Designing a minibinder against a Methanobrevibacter PIN domain protein

How can a binder cover greasy side chains while accommodating the charges around them? This site on a PIN domain-containing protein from Methanobrevibacter posed that problem, with leucines and aromatic rings lying among lysines and acidic residues on a largely helical surface.

The target sequence: MTKLLLDSSFIIALFRKNDGLHEKAVNNKDILTENDCYITYGILTEVITILGQKTKDISLVRLVYNYLKDNLNIINEGEIDMYNDNVFAIFEKYNKNNFKVGFIDCSQTIIYNEFNLDYIVSLDKGFKLFEEINLYKLK

The starting minibinder, 85 residues long: MKVVTMSFEEFAKFGDLLEELIKFLKNRGKLSLLPKARKVIIHFIDGDDPDIKKDLIVVEVFDEKGGKIASFLFEAENPRGYRKR

The two are predicted to dock like this:
């Protein structure tokens, strides 16, 4: 099966009805059942934090937390040798003169390559800047 | 967020949702768990908004011991139909 790495932007849009890209995320919900989907613990942390801040709904946050644990493969990036140093090297490469990409975005490129994943799924246009990844084409 | 709890017998009367559960279990090689289903919890992402035409719902299915058999997403065309029996 195709292996997809999910970015926070897609997951947040999917579960927050007031997100400007909610309808687009819902139109693509079937990727979660048709593929082997992955997140890192860093992405899990970011999703839970942002979803709570934006919705103020602990019951929704609990539901999403359980859904992600039940249905996605969660990668423990802490088990990767020299993980943060490798992520920082990517961060330096893409932010030499301008700071256009985040540290977490850079971390997803490391995970994508380390685990030989097929695509990154994101609603964040910033991922187009990375040269060594394939972005999943959303409908 | 609105939540509805029902028995599996009540849930099974909703043909669209039962079909989706069967597909979920079959795709995971777990169709043999279907006879163990006892309780279903349906979560409506839009909460109590009666004007929502379509709603993303999360369906959770449990066995007699409270073990989770399934957890899946469904885009409900008429979500209030699952809340009134």
């Amino acid at each position: 099966m195709t292996k997809l790495l999910l970015d926070s932007s897609f997951i947040i849009a999917l579960f927050r009805k007031n997100d400007g890209l909610h309808e687009k995320a819902v139109n693509n919900k079937d990727i979660l059942t048709e593929n082997d989907c992955y997140i890192t613990y860093g992405i899990l942390t970011e999703v839970i934090t942002i979803l709570g801040q934006k919705t103020k709904d602990i019951s929704l946050v609990r539901l999403v937390y359980n859904y992600l644990k039940d249905n996605l493969n969660i990668i423990n990036e802490g088990e990767i040798d020299m993980y943060n140093d490798n992520v920082f090297a990517i961060f330096e490469k893409y932010n030499k003169n301008n700071f256009k990409v985040g540290f977490i975005d850079c971390s997803q490129t490391i995970i994508y390559n380390e685990f030989n994943l097929d695509y990154i799924v994101s609603l964040d246009k910033g991922f187009k800047l990375f040269e060594e990844i394939n972005l999943y084409k959303l409908k | 967020m609105k939540v509805v709890t029902m028995s599996f017998e009540e849930f099974a009367k909703f043909g669209d949702l039962l079909e989706e559960l069967i597909k979920f279990l079959k795709n995971r090689g777990k169709l043999s768990l279907l006879p163990k289903a006892r309780k279903v919890i349906i979560h409506f992402i839009d909460g109590d908004d009666p004007d929502i035409k379509k709603d993303l719902i999360v369906v959770e299915v449990f066995d007699e011991k409270g073990g989770k058999i399934a957890s899946f997403l469904f885009e409900a065309e008429n979500p209030r139909g699952y809340r009134k029996r």

All structures and outcomes here were computed predictions, untested by experiment. Each design was made from, and compared with, the best so far, called the working design.

The first design combined I69E and L73K in the binder's fourth strand. Ile69 had no steady partner, while Leu73 lay against target Phe15, Lys29 and Tyr67. Prediction placed the pair far below the working design. No reliable pose emerged, perhaps because a charge was costly to bury beside aromatic rings, though either substitution could have contributed.

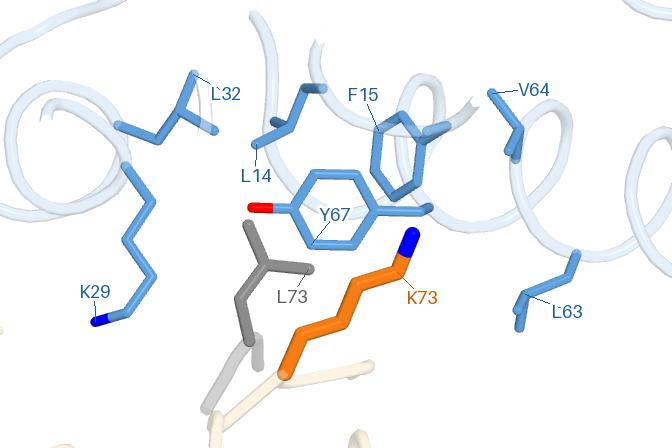
L73K is overlaid on the earlier pose near target Phe15, Lys29 and Tyr67, with the old side chain gray, the new one orange and target residues blue. The close-ups each come from a single predicted structure, whose polar contacts are dashed; the discussion ignores those that don't recur across predictions.

S71D and L73A changed that leucine together with Ser71, whose backbone hydrogen-bonded to target Asn71. Predicted binding deteriorated sharply. The binder could not be placed with confidence; alanine may have left a cavity, or aspartate may have repelled target Asp70.

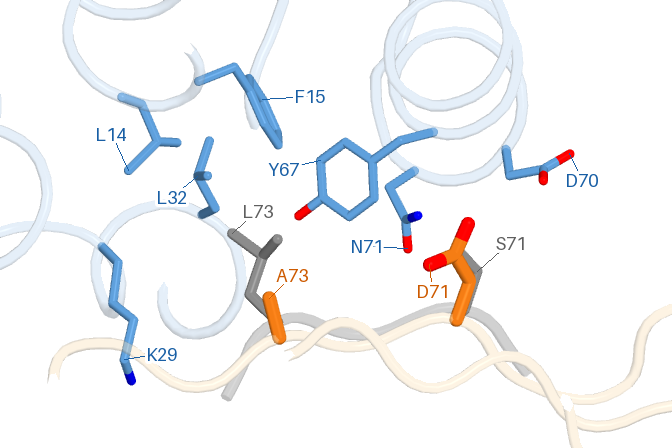
L73A and S71D are overlaid on the earlier pose near target Phe15, Tyr67, Asp70 and Asn71.

E75Y replaced a fourth-strand glutamate resting on target Val26. The computed verdict was a roughly equivalent binder, and Glu75 stayed. Tyrosine touched the same valine, its ring apparently adding little.

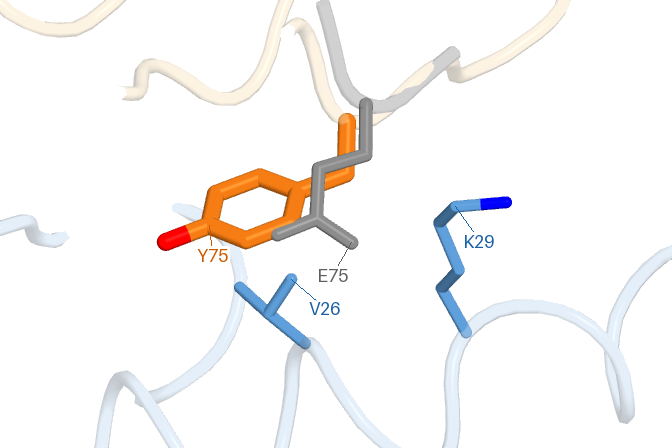
E75Y is shown with target Val26 and Lys29.

I45R altered a loop residue touching target Phe15, and E60R a third-strand acid near target Asp70. Per the model, they greatly lowered affinity. Arg45 hydrogen-bonded to the Phe15 backbone and touched target Phe15 and Leu60, while Arg60 found no lasting partner. Salt bridges formed elsewhere, but backbone hydrogen bonds to target Asp57 and Lys17 disappeared. Placing a charge among hydrophobic residues may have outweighed the gains.

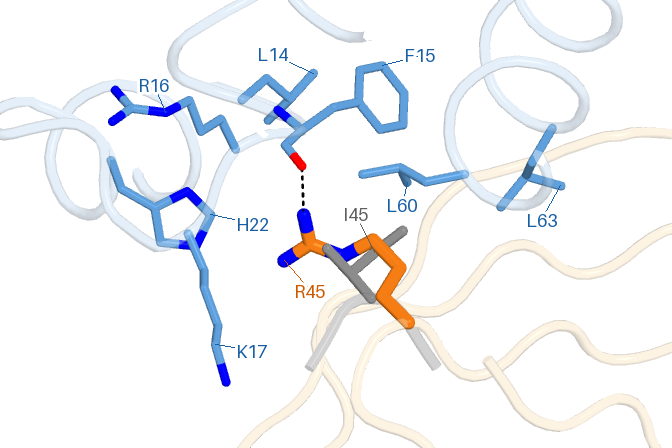
I45R is shown with target Phe15, Lys17 and Leu60.

M1V and S71T came next. Binder Met1 had touched target Ser59, Leu60 and Leu63 and made a backbone hydrogen bond to Asp57, as binder Ser71 did to Asn71. The prediction fell far below the working design. Val1 retained only Ser59 and Leu60, and Thr71 leaned on target Tyr67 and Asn71. Both backbone bonds were gone, which plausibly contributed.

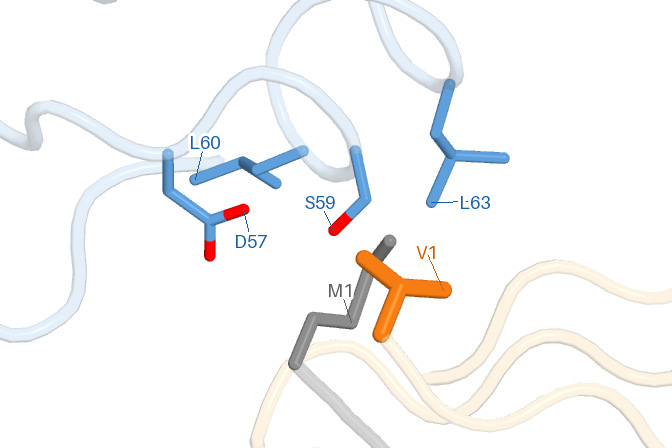
M1V is shown with target Asp57, Ser59, Leu60 and Leu63.

F74R replaced a fourth-strand phenylalanine that only grazed target Lys29. Binding was predicted to deteriorate. Arginine grazed it too, and binder Glu75 gained contact with that lysine, so the contacts did not explain the loss.

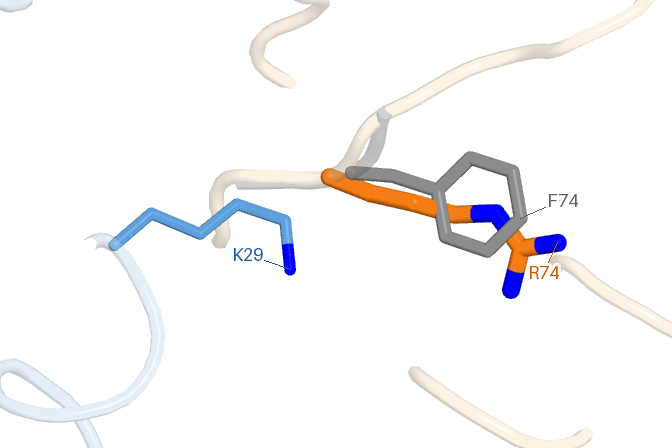
F74R is shown with target Lys29.

M1Y and L73Y put tyrosines where methionine had met target Leu60 and Leu63, and leucine had met Phe15 and Tyr67. The computed verdict was a severely impaired binder. No dependable pose remained, suggesting that at least one site could not accommodate a bulky ring with a polar tip.

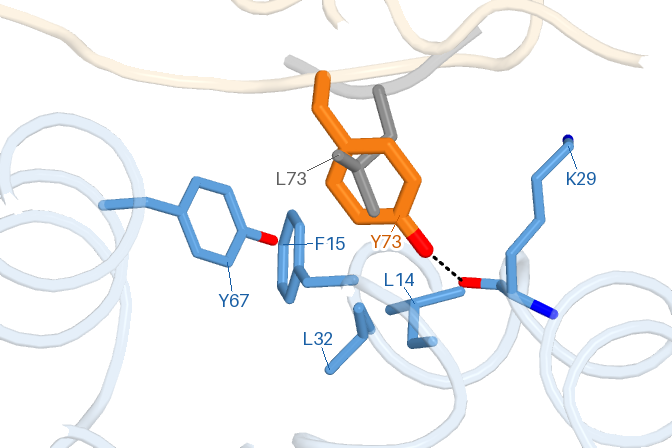
L73Y is shown with target Leu14, Phe15 and Tyr67.

M1E and L56V changed the same methionine and a third-strand leucine touching target Leu14. Modelled affinity dropped steeply. Glu1 made no persistent contact, and Val56 met target Val26 instead. An acid probably suited the target's leucines poorly, while valine may have lacked reach.

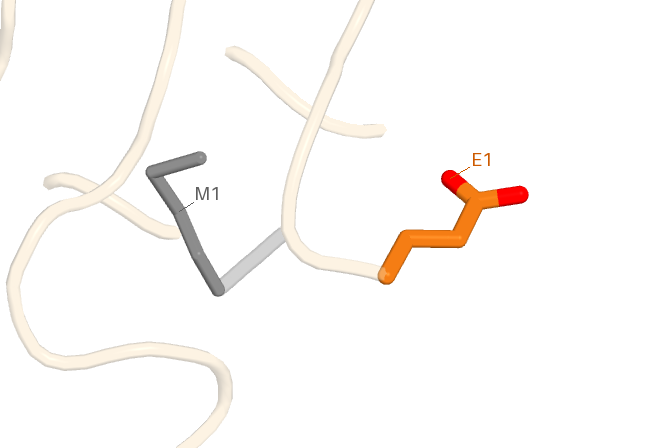
M1E is shown with the old binder overlaid on the new pose.

L56W and V58I enlarged third-strand residues touching target Leu14 and Leu63, respectively. Prediction put this design far below the working design. Its placement was uncertain, possibly because the extra bulk crowded the strand away from the target.

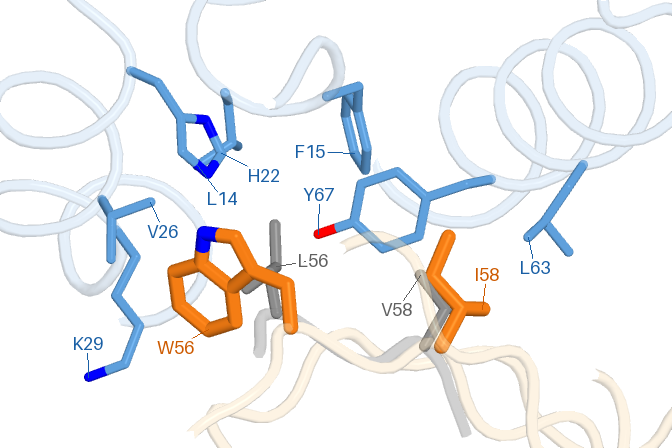
L56W and V58I are shown with target Leu14, Phe15, Val26 and Leu63.

N27F, in the binder's second helix, and G81L, in its fourth, changed residues with no regular target contact. Predicted binding improved, and this became the working design. Phe27 lay against target Met1, Thr33, Glu34 and Asn35, whereas Leu81 remained unengaged. The added packing was the likelier cause, although neither substitution was tested alone. Binder Glu20 also now approached the like charge of target Asp30.

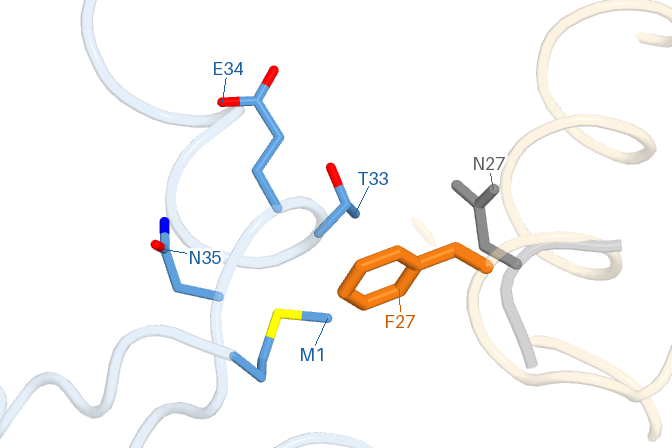
N27F is shown with target Met1, Thr33, Glu34 and Asn35.

H43Y and D46N followed. Second-strand His43 had touched target Leu63, while loop residue Asp46 hydrogen-bonded to target His22 and, through its backbone, to Lys17. The computed verdict was an improved binder, and both were carried forward. Tyr43 still met Leu63, and Asn46 touched Lys17 without those bonds. Binder Ile45 gained target Leu60, and binder Leu56 exchanged target Val26 for Phe15. Better hydrophobic seating may have offset the lost hydrogen bonds, including binder Met1's to Asp57.

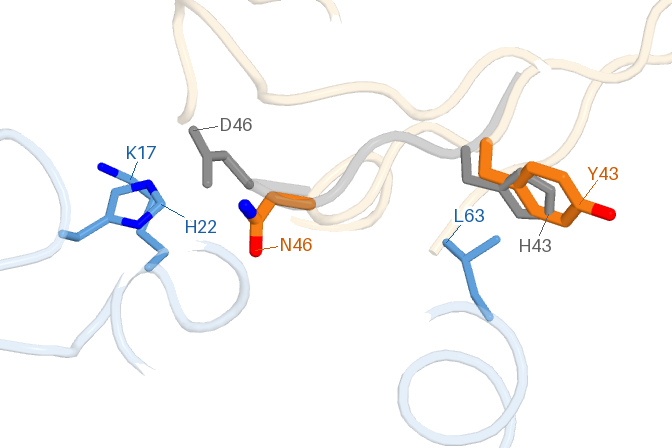
D46N and H43Y are shown with target Lys17, His22 and Leu63.

F24R changed a second-helix residue brushing target Thr33 and Asn71, and L73E the leucine now nestled among target Leu14, Phe15, Lys29 and Tyr67. Per the model, affinity fell greatly. No convincing pose was found, consistent with a penalty for burying charge at position 73, though Arg24 may have shared the blame.

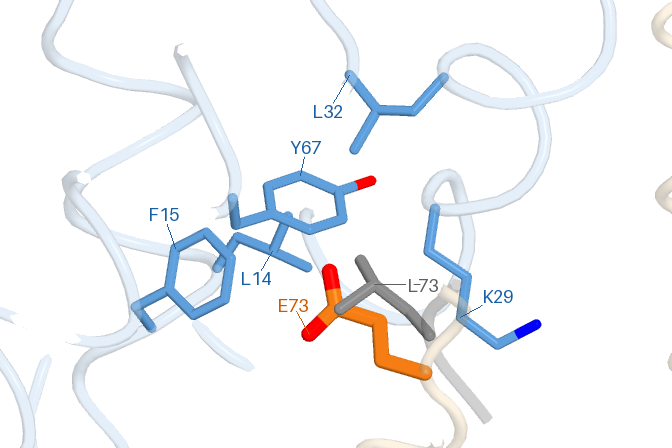
L73E is overlaid on the earlier pose near target Leu14, Phe15, Lys29 and Tyr67.

N46L and K68H replaced the asparagine against target Lys17 and a loop lysine salt-bridged to target Asp70. The pair was predicted to rank below the working design. Both new residues touched the same partners, but the salt bridge vanished. Histidine, mostly uncharged at neutral pH, was probably a poor stand-in, although Leu46 could also have mattered.

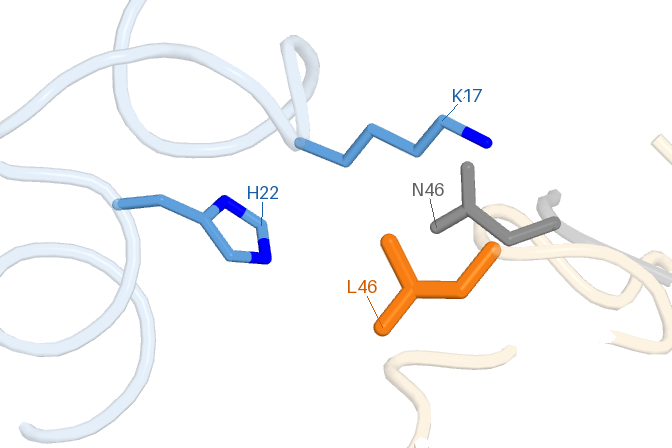
N46L is shown with target Lys17 and His22.

E20Q neutralized the second-helix acid near target Asp30. Predicted binding remained about the same, and Glu20 was retained. Glutamine scarcely reached Asp30, suggesting that the original repulsion had cost little.

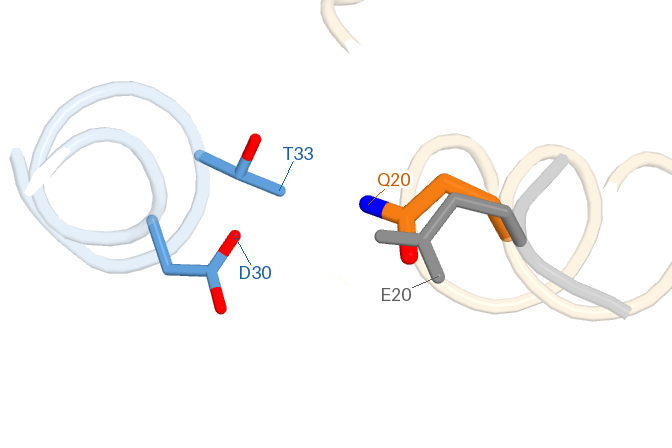
E20Q is shown with target Asp30 and Thr33.

Y43L and K68H replaced the ring on target Leu63 and the lysine paired with Asp70. The computed verdict was a severely impaired binder, with no trustworthy pose. Because the earlier design containing K68H had kept a pose, suspicion fell on losing the ring, alone or together with the salt bridge.

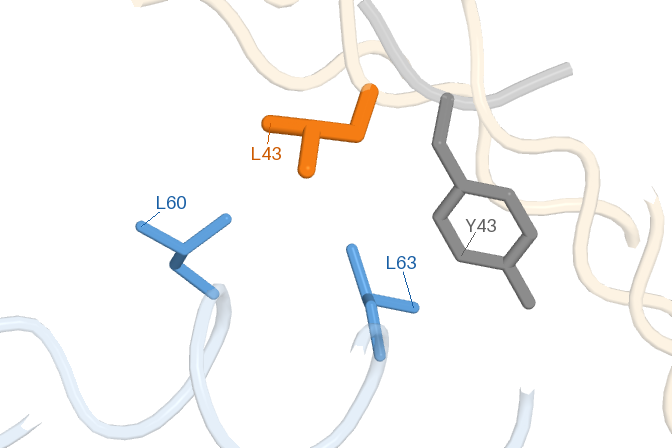
Y43L is shown with target Leu60 and Leu63.

E75M revisited the glutamate resting on target Val26. Per the model, it boosted affinity, and it joined the working design. Met75 touched the same valine. Since tyrosine had also removed the charge without benefit, albeit in an earlier design, methionine's flexible, nonpolar chain probably fitted better.

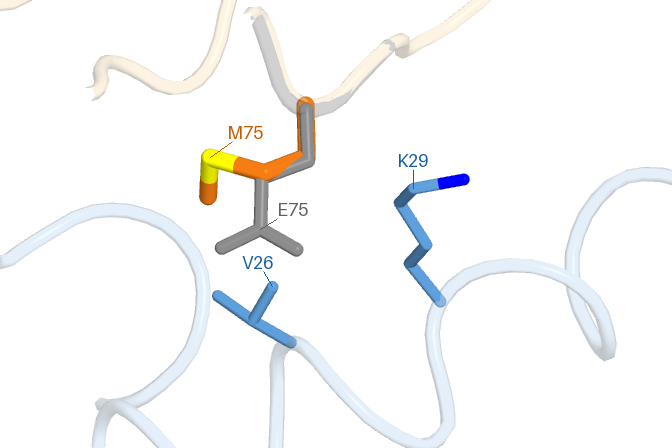
E75M is shown with target Val26 and Lys29.

The best design overall carried N27F, H43Y, D46N, E75M and G81L. It was predicted to bind far better than the start, with a confidently modelled interface.

Its sequence: MKVVTMSFEEFAKFGDLLEELIKFLKFRGKLSLLPKARKVIIYFINGDDPDIKKDLIVVEVFDEKGGKIASFLFMAENPRLYRKR

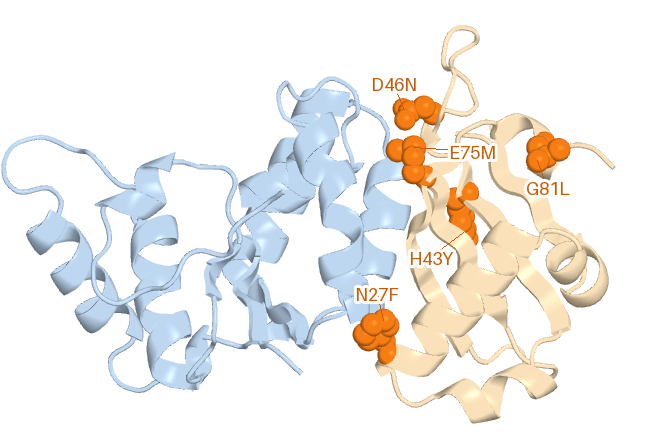
The final complex is shown with the target pale blue, the binder pale orange and the substituted side chains as orange spheres.

The predictions favored a binder with a closely fitted hydrophobic center: Leu73 and Leu56 against target Leu14 and Phe15, and binder Met1, Ile45 and Val58 around target Leu60 and Leu63. Around that center they favored aromatic rings at binder positions 27 and 43 and methionine at 75, though only the methionine's benefit was isolated. Polar contacts completed the interface, with binder Lys68 paired to target Asp70, binder Arg28 and the Ser71 backbone bonded to target Asn71, and binder Asn46 beside target Lys17.

The predictions disfavored designs that put charge at binder positions 1, 45, 73 or 74, resized the central hydrophobic residues, or gave up the Lys68 salt bridge, with the caution that most of this evidence came from paired substitutions. Overall, they favored preserving the center and extending nonpolar contact around its edges.